Variants of an antibody Fv designed against an Actinomycetota MarR family regulator

The binder covers a patch of helices, strands and connecting loops on a DNA-binding MarR family transcriptional regulator from Actinomycetota. The surface mixes acidic and basic side chains with small nonpolar ones. Every structure here is computed, and every effect comes from a model's assessment of the interface, with nothing measured.

Target sequence: MKSEWESADDSPGFLLWRVTLAWQRAMRTALAPHDLTHVQFVLLMSTWWLVEHDGPPTQQAVADHAGTDPMMTSQVLRKLADRDLLVRRADPADARARRLDLTAAGRDLLTGALADVERADREYFAAAGEDVAALVRGLRKLA

Starting Fv sequence: VH: QVQLVQSGAEVKKPGASVKVSCKAFGYTFTDYHIHWVRQAPGQGLEWVGWIRPDSGVKPYAQKFQGRVTMTRDTSISTAYMELSRLRSDDTAVYYCARFDVFRSIFDIWGQGTMVTVSS VL: DIQMTQSPSSVSASVGDRVTIACRASESIYNYLNWYQQRPGKAPQLLIYAADTLESGVPSRFSGSGSGTDFTLTINSLQPEDFATYYCQQGYMLPLTFGGGTKLEIK

Computed backbone of the complex, before any changes:
């Protein structure tokens, strides 16, 4: 079997895979004091953002925003609701519709977790030094 | 009818402890959180903390951390707040209130329990 | 902690008057603002939640407005039973915090 790359370190795909795994370990470490998985954090962030910019979202809107599978999103949101970090509310305009929102406890937890995640993110990418701006530009084209 | 009924007034000396009870009627006790709010004479309302049926985490206001314990007995639909190492500035009416998580409100309040701390 | 500042701390008014009470949050709480009425010797009772939504059974002479950091409770055509203390409360972030209260007294 032959590859068009001289080593795995020349493959964008292999590098992305390795970086993703290492970065996710850094995120898990930052989130451990908050008892949050990375996907739980992402779904809390997505819910918060949607509430503050668009109003209380549906579960599907949260899944779309977070880029996550709808079934997994539903399961994780249920676990967050069991911890009283978010709730389902009746829509004031339509009592049959259900919308998501964070609780005061959920927003409090998220504020602390966000600070730790952002710190860990900066520390992780510090190794790229002055190349960070170019990396961000490249990633934006692929996202 | 839905109501919260609290234990009677208490007079305590500095350094003692007090335990206030809050009994729920007319609803499924385990479906709602119970919060505690206090009011010093002539003063405003101050949130103390809460208890949840299935959580081991109970956020308290910083000034109560280490002195307050919140418990419950689901067999008699009753919540408790215990405040230890009492000081004269703990003199207040202590309210329990049912929290409606869906509307983020205190919808049912107990009648209040006066706790007086004096030498 | 999010600090809630009410003004005025007290107001004297007559039956039939219009009264406005202000509440300011130290940072944005969006619309997570509740208003409570407390009559002398009684527990607080909810009047308004989500900044502007009247609780069931609350007379229409009460209204709330505002978002972000600045909120207002308005009582149109005061009635004798409205002489009480009013508190705002933020439900956005822990710890939950109350305003200092506004005592509405009969002139």
């Amino acid at each position: 079997m032959k590859s068009e790359w001289e080593s795995a370190d020349d493959s964008p795909g292999f590098l992305l895979w390795r970086v993703t795994l290492a970065w996710q370990r850094a995120m898990r470490t930052a989130l451990a004091p908050h008892d949050l998985t990375h996907v739980q954090f992402v779904l809390l962030m997505s819910t918060w953002w949607l509430v503050e910019h668009d109003g209380p979202p549906t579960q599907q809107a949260v899944a779309d925003h977070a880029g996550t599978d709808p079934m997994m999103t539903s399961q994780v949101l249920r676990k967050l609701a069991d911890r009283d970090l978010l709730v389902r509310r009746a829509d004031p305009a339509d009592a049959r519709a259900r919308r998501l929102d964070l609780t005061a406890a959920g927003r409090d937890l998220l504020t602390g977790a966000l600070a730790d995640v952002e710190r860990a993110d900066r520390e992780y990418f510090a190794a790229a030094g002055e190349d960070v701006a170019a990396l961000v530009r490249g990633l934006r084209k692929l996202a | 009818q839905v109501q919260l009924v609290q234990s009677g007034a208490e007079v305590k000396k500095p350094g003692a402890s007090v335990k206030v009870s809050c009994k729920a009627f007319g609803y499924t006790f385990t479906d709602y959180h119970i919060h505690w709010v206090r009011q010093a004479p002539g003063q405003g309302l101050e949130w103390v903390g809460w208890i949840r049926p299935d959580s081991g985490v109970k956020p308290y206001a910083q000034k109560f951390q280490g002195r307050v314990t919140m418990t419950r007995d689901t067999s008699i639909s009753t919540a408790y707040m215990e405040l230890s190492r009492l000081r004269s500035d703990d003199t207040a009416v202590y309210y329990c209130a049912r929290f409606d998580v869906f509307r983020s409100i205190f919808d049912i309040w107990g009648q209040g329990t006066m706790v007086t701390v004096s030498s | 902690d999010i600090q809630m500042t009410q003004s005025p701390s007290s107001v004297s008014a007559s039956v039939g008057d219009r009264v406005t009470i202000a509440c300011r949050a130290s940072e944005s709480i969006y619309n997570y603002l509740n208003w409570y009425q407390q009559r002398p010797g009684k527990a607080p009772q909810l009047l308004i939640y989500a900044a502007d939504t009247l609780e069931s059974g609350v007379p229409s002479r009460f209204s709330g407005s505002g978002s972000g950091t600045d909120f207002t409770l308005t009582i149109n055509s005061l009635q004798p039973e409205d002489f009480a203390t009013y508190y705002c409360q933020q439900g956005y972030m822990l710890p939950l915090t109350f305003g200092g209260g506004t005592k509405l007294e009969i002139k």

Binder residues are labelled HC (heavy chain) or LC (light chain) and are numbered sequentially along each chain. In the starting design, HC H33 and R52 meet target D84, HC W50 lies against target A105, and CDR-H3 reaches the strand carrying target V87 and R89. CDR-L1 contacts target E52, D101 and R107, while CDR-L3 covers the helix from target A104 to D108. Each mutant is made from, and compared with, the reference: the best design so far, initially the starting Fv.

HC R103K changes a CDR-H3 arginine that has no consistent contact with the target. The mutant's affinity is estimated to be close to that of the reference, and the mutation is not kept. The lysine grazes target R89, which HC F102 now also contacts. Exchanging one positive side chain for another probably matters little at so peripheral a position.

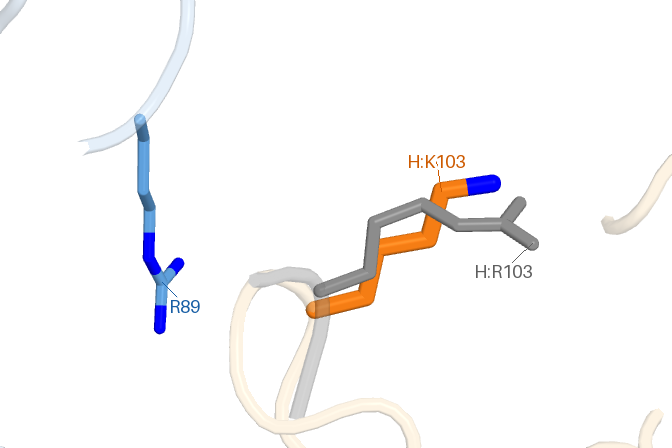
HC R103K is shown near target R89, with the old side chain in gray, the new one in orange and the target residue in blue. The close-ups each come from a single predicted structure, whose polar contacts are dashed; only those that persist from model to model count as bonds in the text.

LC G91A and L94M both alter CDR-L3, where the glycine backbone hydrogen bonds to target R107 and the leucine rests on target A104, A105 and D108. The pair appears beneficial to predicted binding, and this mutant becomes the reference. LC A91 only brushes target A104 and R107, LC M94 keeps the leucine's partners, and HC R52 stops packing against target D84. Flexible methionine may fit the helix better, or alanine may stiffen the loop, but their contributions cannot be separated.

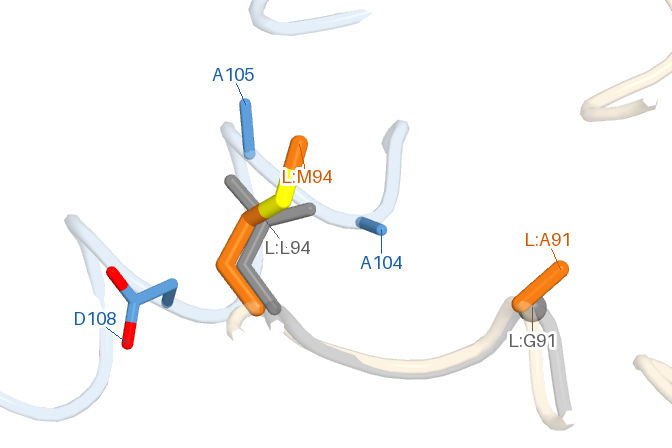
LC G91A and L94M are shown with target A104, A105 and D108.

HC F102M is combined with LC Y32F. The CDR-H3 phenylalanine lies against target V87 and makes a backbone hydrogen bond to R89; the CDR-L1 tyrosine hydrogen bonds to target D101 and R107 and packs against the latter. The model suggests that these mutations may render the binder less potent at binding, and neither is kept. HC M102 retains the old contacts and adds packing against target R89. LC F32 still touches target R107 but loses both hydrogen bonds, and LC Y92 loses one to target E52. These polar losses are a plausible cause, although neither mutation is isolated.

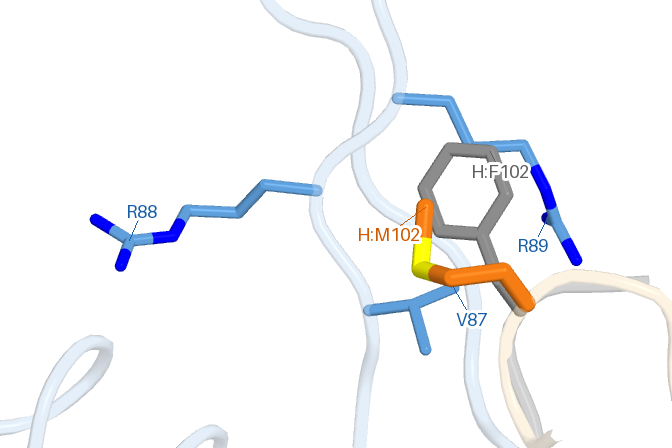
HC F102M is shown with target V87, R88 and R89.

LC Y92W replaces a CDR-L3 tyrosine that hydrogen bonds to target E52 and holds target R107 through packing and a backbone hydrogen bond. The complex is predicted to be far less tight than that of the reference, so tyrosine stays. The model cannot place the mutant reliably. The larger indole may fit poorly or be unable to reproduce the hydroxyl's bond.

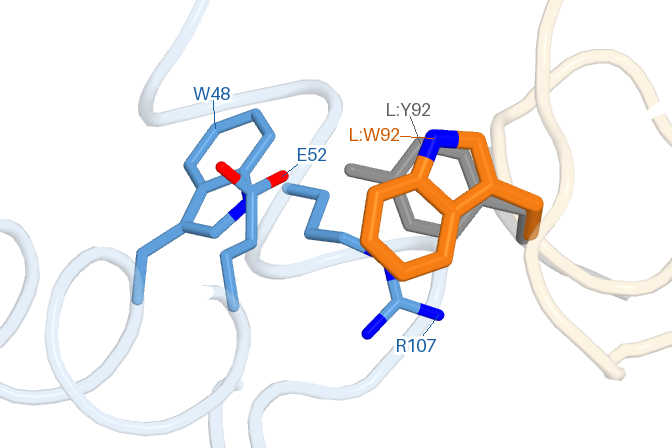
LC Y92W is shown with target W48, E52 and R107.

HC H33Y and R52Y change CDR-H1 and CDR-H2. The histidine packs against and hydrogen bonds to target D84, while the arginine forms a salt bridge with D84, touches R83 and bonds to the D82 backbone. Predicted binding with the two tyrosines worsens sharply, and the reference stands. Their placement is uncertain, but removing a positive charge and crowding two bulky rings around an aspartate could both contribute.

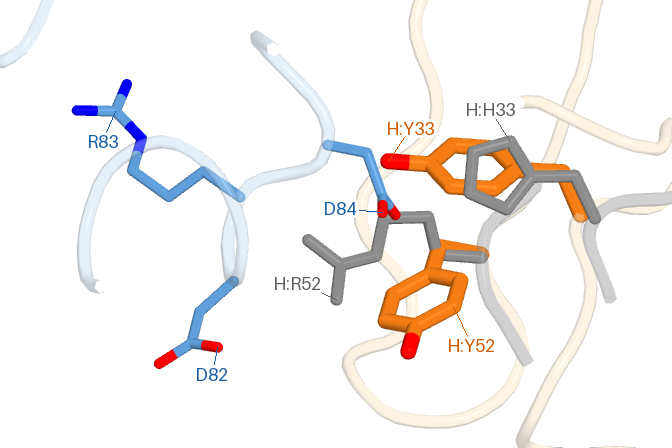
HC H33Y and R52Y are overlaid on the reference pose with target D82, R83 and D84.

LC Y92F removes only the hydroxyl from the tyrosine that contacts target E52 and R107. With this mutation, the binder is expected to grip the target far less well, and it is set aside. No dependable pose emerges. Since the ring is preserved, the result points to the hydroxyl, and probably its bond to target E52, which would also fit the tryptophan result.

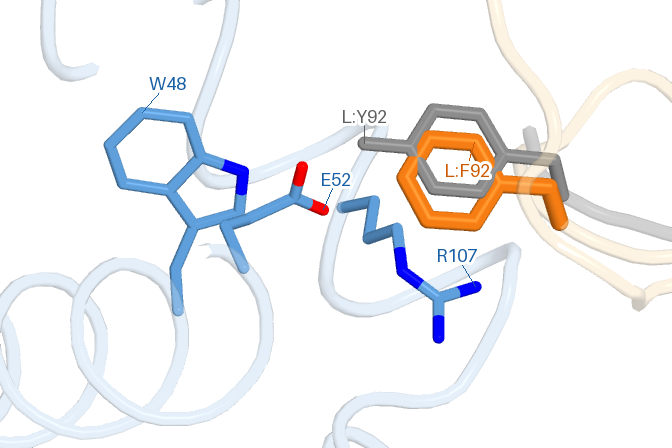
LC Y92F is overlaid on the reference pose with target W48, E52 and R107.

HC F102Q puts an amide in place of the ring beside target V87, at the position whose backbone bonds to target R89. The mutant's affinity is estimated to be higher than that of the reference, which it replaces. Glutamine makes the same contacts, so these do not explain the gain. A slender, neutral, polar side chain may suit a strand bearing two arginines.

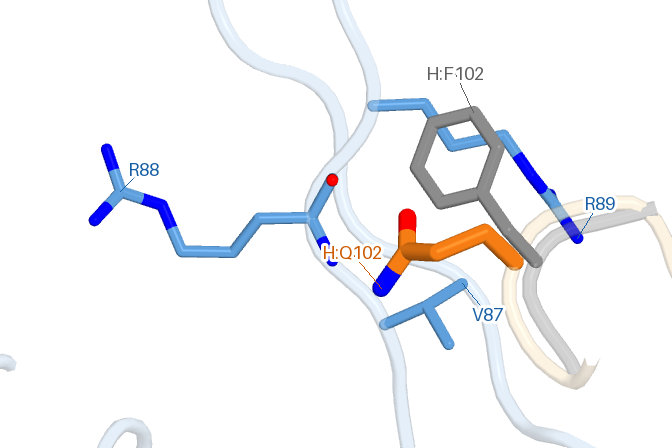
HC F102Q is shown with target V87, R88 and R89.

LC Y32F is paired with LC L96A. The tyrosine packs against and hydrogen bonds to target D101 and R107, whereas the CDR-L3 leucine only skims target A104. The combination appears highly detrimental to modelled binding and is dropped. LC F32 keeps only its packing against target R107, LC A96 makes no lasting contact, and the bond from LC Y92 to target E52 disappears again. Losing the LC Y32 hydroxyl is a likely cost, though the shorter side chain at LC 96 may also loosen the loop.

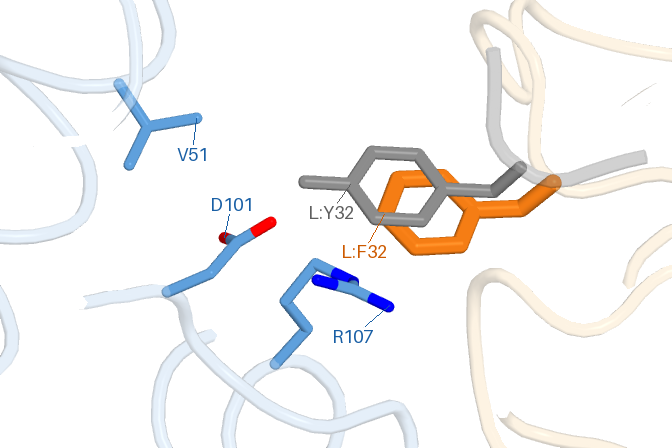
LC Y32F is shown with target V51, D101 and R107.

LC Y32E substitutes an acid for the same tyrosine, between target D101 and R107. By prediction, it may render the binder far less potent at binding, and the reference is unchanged. The glutamate makes none of the tyrosine's interactions and sits close to target D101, where the two negative charges probably repel.

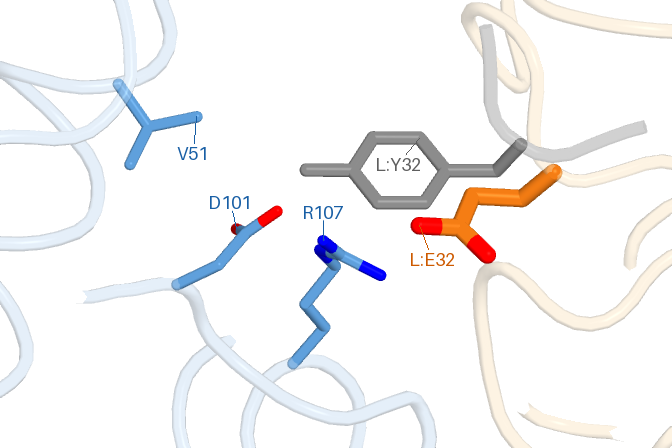
LC Y32E is shown with target V51, D101 and R107.

HC R52E and Q102W are made together. In this reference the arginine has no stable target contact, and the glutamine meets target V87 and R89. The mutant is computed to bind far less tightly and is not kept. HC E52 also finds no partner, while HC W102 keeps the backbone bond and spreads over target V87, R88 and R89. HC V101 shifts from target D84 to V87, HC V57 reaches target A105, and LC Y32 loses its packing against target D101. The indole may displace the binder, or the glutamate may be unwelcome near the acidic target D84; added contacts evidently do not ensure a better fit.

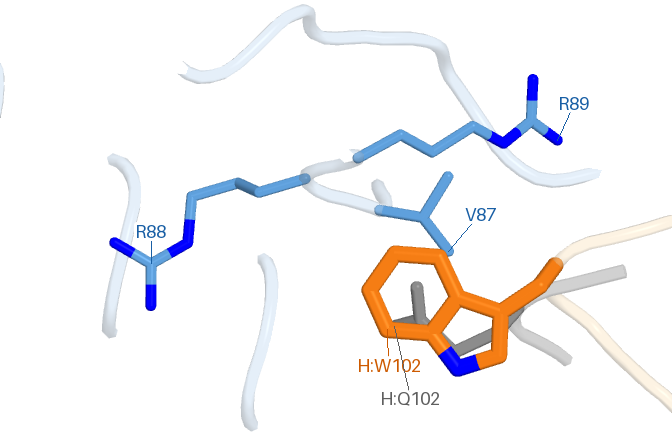
HC Q102W is shown with target V87, R88 and R89.

LC M94F replaces the methionine lying on target A104, A105 and D108. Predicted binding with phenylalanine worsens, so methionine remains. The ring touches the same residues, while LC Y32 loses packing against target D101 and HC R52 gains a bond to the target R83 backbone. A rigid ring may adapt less readily to this helical surface.

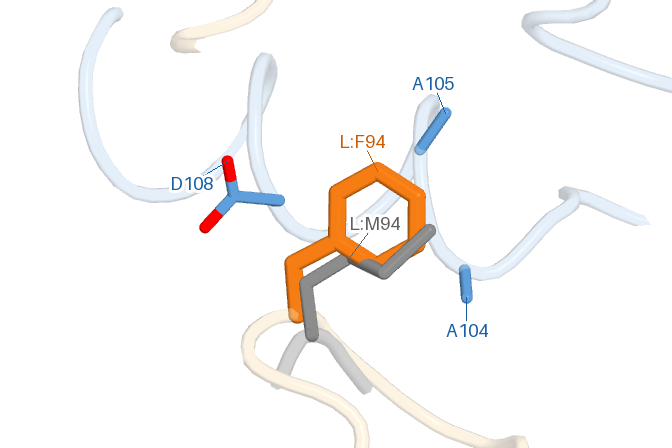
LC M94F is shown with target A104, A105 and D108.

HC Q102Y places a tyrosine where glutamine contacts target V87 and R89. With it, the binder is predicted to grip the target much more weakly, and glutamine is retained. Both contacts persist, HC R52 bonds to the target R83 backbone, and HC V101 reaches target T103. The contacts do not account for the loss, though the result fits a preference against rings here.

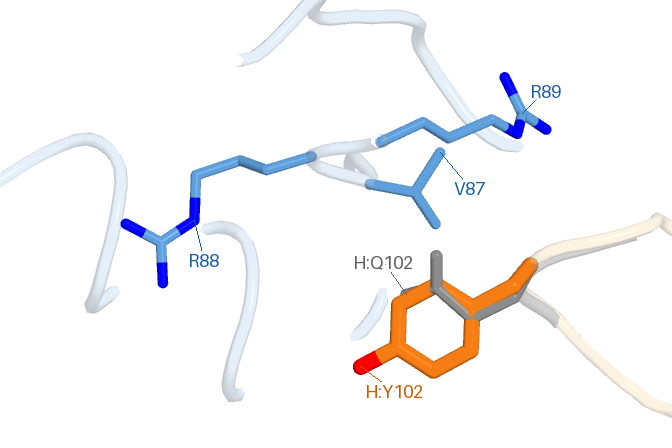
HC Q102Y is shown with target V87, R88 and R89.

HC Q102R and LC M94A alter the glutamine on target V87 and R89 and the methionine on target A104, A105 and D108. The mutant's affinity is estimated to be far lower than that of the reference, which stands. The pose is too uncertain to assign contacts. Added charge near the basic strand and reduced packing on the helix are both possible causes.

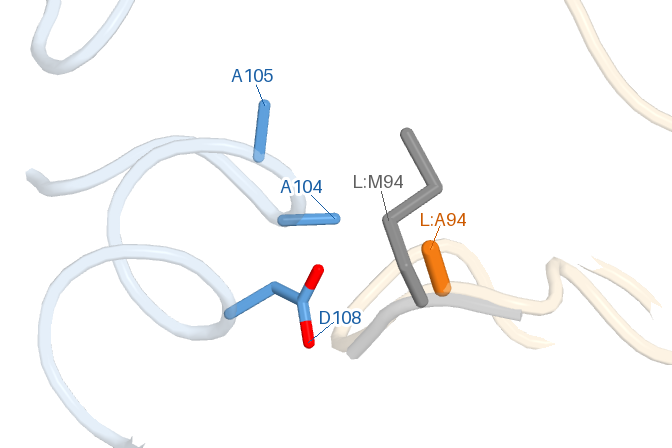
LC M94A is overlaid on the reference pose with target A104, A105 and D108.

HC Q102R alone changes the partner of target V87 and R89 while leaving LC M94 in place. It appears strongly detrimental to predicted binding and is discarded. Arginine keeps the backbone bond to target R89 and adds a bond to the R88 backbone, but no longer packs against V87. HC R52 and V101 gain the same contacts as with HC Q102Y. Lost packing and a positive charge beside target arginines may be responsible. Because this mutation suffices for a large loss, the effect of LC M94A remains unknown.

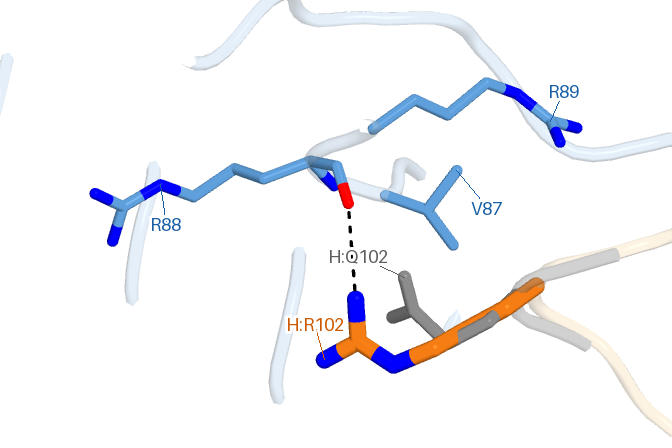
HC Q102R is shown with target V87, R88 and R89.

LC Y30R replaces a CDR-L1 tyrosine that lies against and hydrogen bonds to target E52. The model indicates that it may render the binder more potent at binding, and the mutant becomes the reference. Arginine trades those contacts for a salt bridge with target D101, and LC Y32 gains a hydrogen bond to target R89. These interactions presumably outweigh the arginine's proximity to the positive target R107.

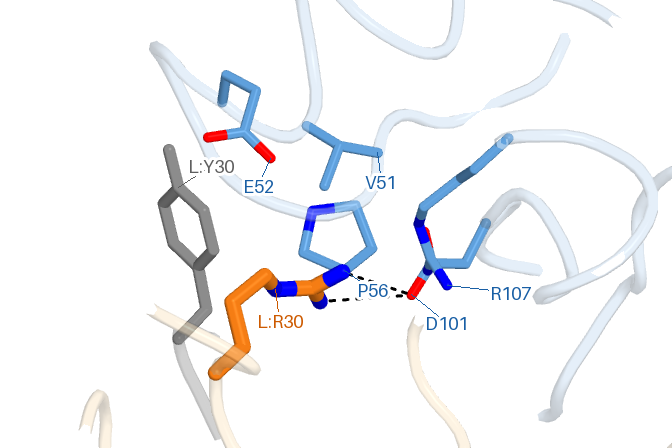
LC Y30R is shown with target V51, E52, P56, D101 and R107.

LC Y32H changes the tyrosine that now hydrogen bonds to target R89 and D101 and rests against D101. The complex is expected to be much less tight, and the mutation is not kept. The model settles on no reliable arrangement. Histidine can form hydrogen bonds but may be too short to reach both partners.

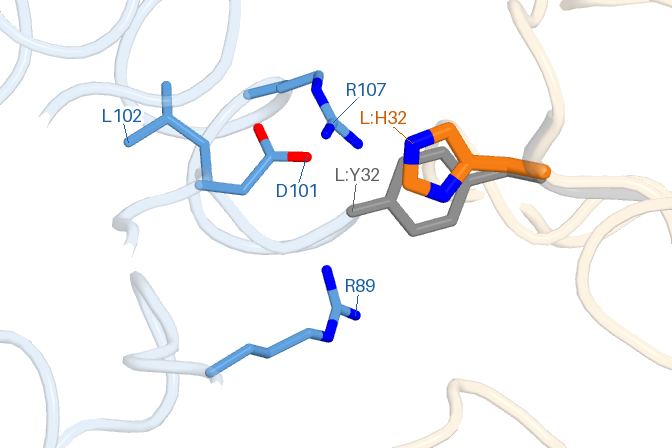
LC Y32H is overlaid on the reference pose with target R89, D101, L102 and R107.

LC Y32D and M94I replace the tyrosine bridging target R89 and D101 and the methionine covering target A104, A105 and D108. Computed binding with the pair worsens, leaving the reference in place. LC D32 gives up the tyrosine's contacts for a salt bridge with target R107, and LC I94 touches target A104 and D108 but misses A105. The salt bridge may partly offset the losses, which cannot be assigned to either mutation alone.

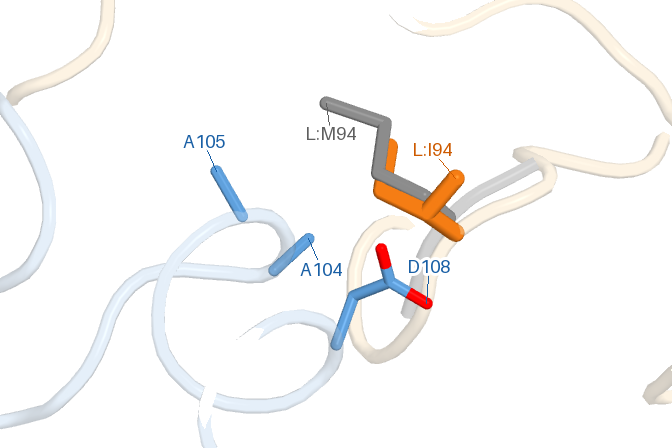
LC M94I is shown with target A104, A105 and D108.

The best design of the series carries HC F102Q with LC Y30R, G91A and L94M. It is predicted to bind far better than the starting Fv, and its interface is modelled with moderate confidence.

Final Fv sequence: VH: QVQLVQSGAEVKKPGASVKVSCKAFGYTFTDYHIHWVRQAPGQGLEWVGWIRPDSGVKPYAQKFQGRVTMTRDTSISTAYMELSRLRSDDTAVYYCARFDVQRSIFDIWGQGTMVTVSS VL: DIQMTQSPSSVSASVGDRVTIACRASESIRNYLNWYQQRPGKAPQLLIYAADTLESGVPSRFSGSGSGTDFTLTINSLQPEDFATYYCQQAYMMPLTFGGGTKLEIK

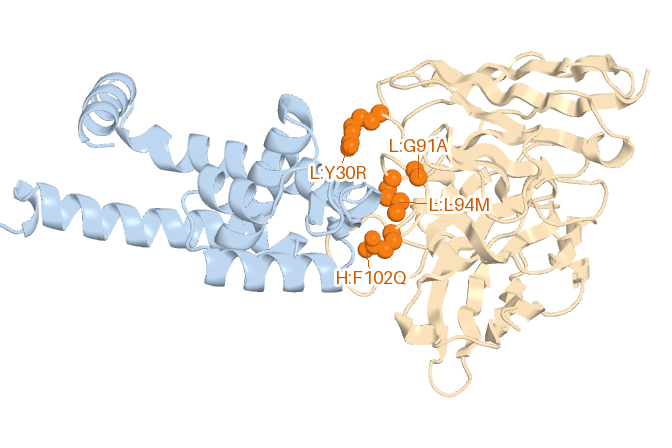
The final complex is shown with the target in pale blue, the binder in pale orange and the side chains that differ from the start as orange spheres.

For this target, the predictions favor a polar light chain network around target E52, R89, D101 and R107. It uses arginine at LC 30 to pair with target D101, tyrosine at LC 32 to bond to target R89 and D101, and tyrosine at LC 92 to link target E52 and R107. On the helix bearing target A104, A105 and D108, they favor flexible methionine at LC 94, introduced together with alanine at LC 91. On the strand bearing target V87 and R89, they favor neutral glutamine at HC 102. HC H33 and R52, facing target D84 and R83, seem best retained, although each was changed only alongside another residue, while HC 103 accepts arginine or lysine. The predictions argue against replacing the tyrosine at LC 32 or LC 92, placing an acid beside target D101, putting a ring or arginine at HC 102, and putting phenylalanine at LC 94.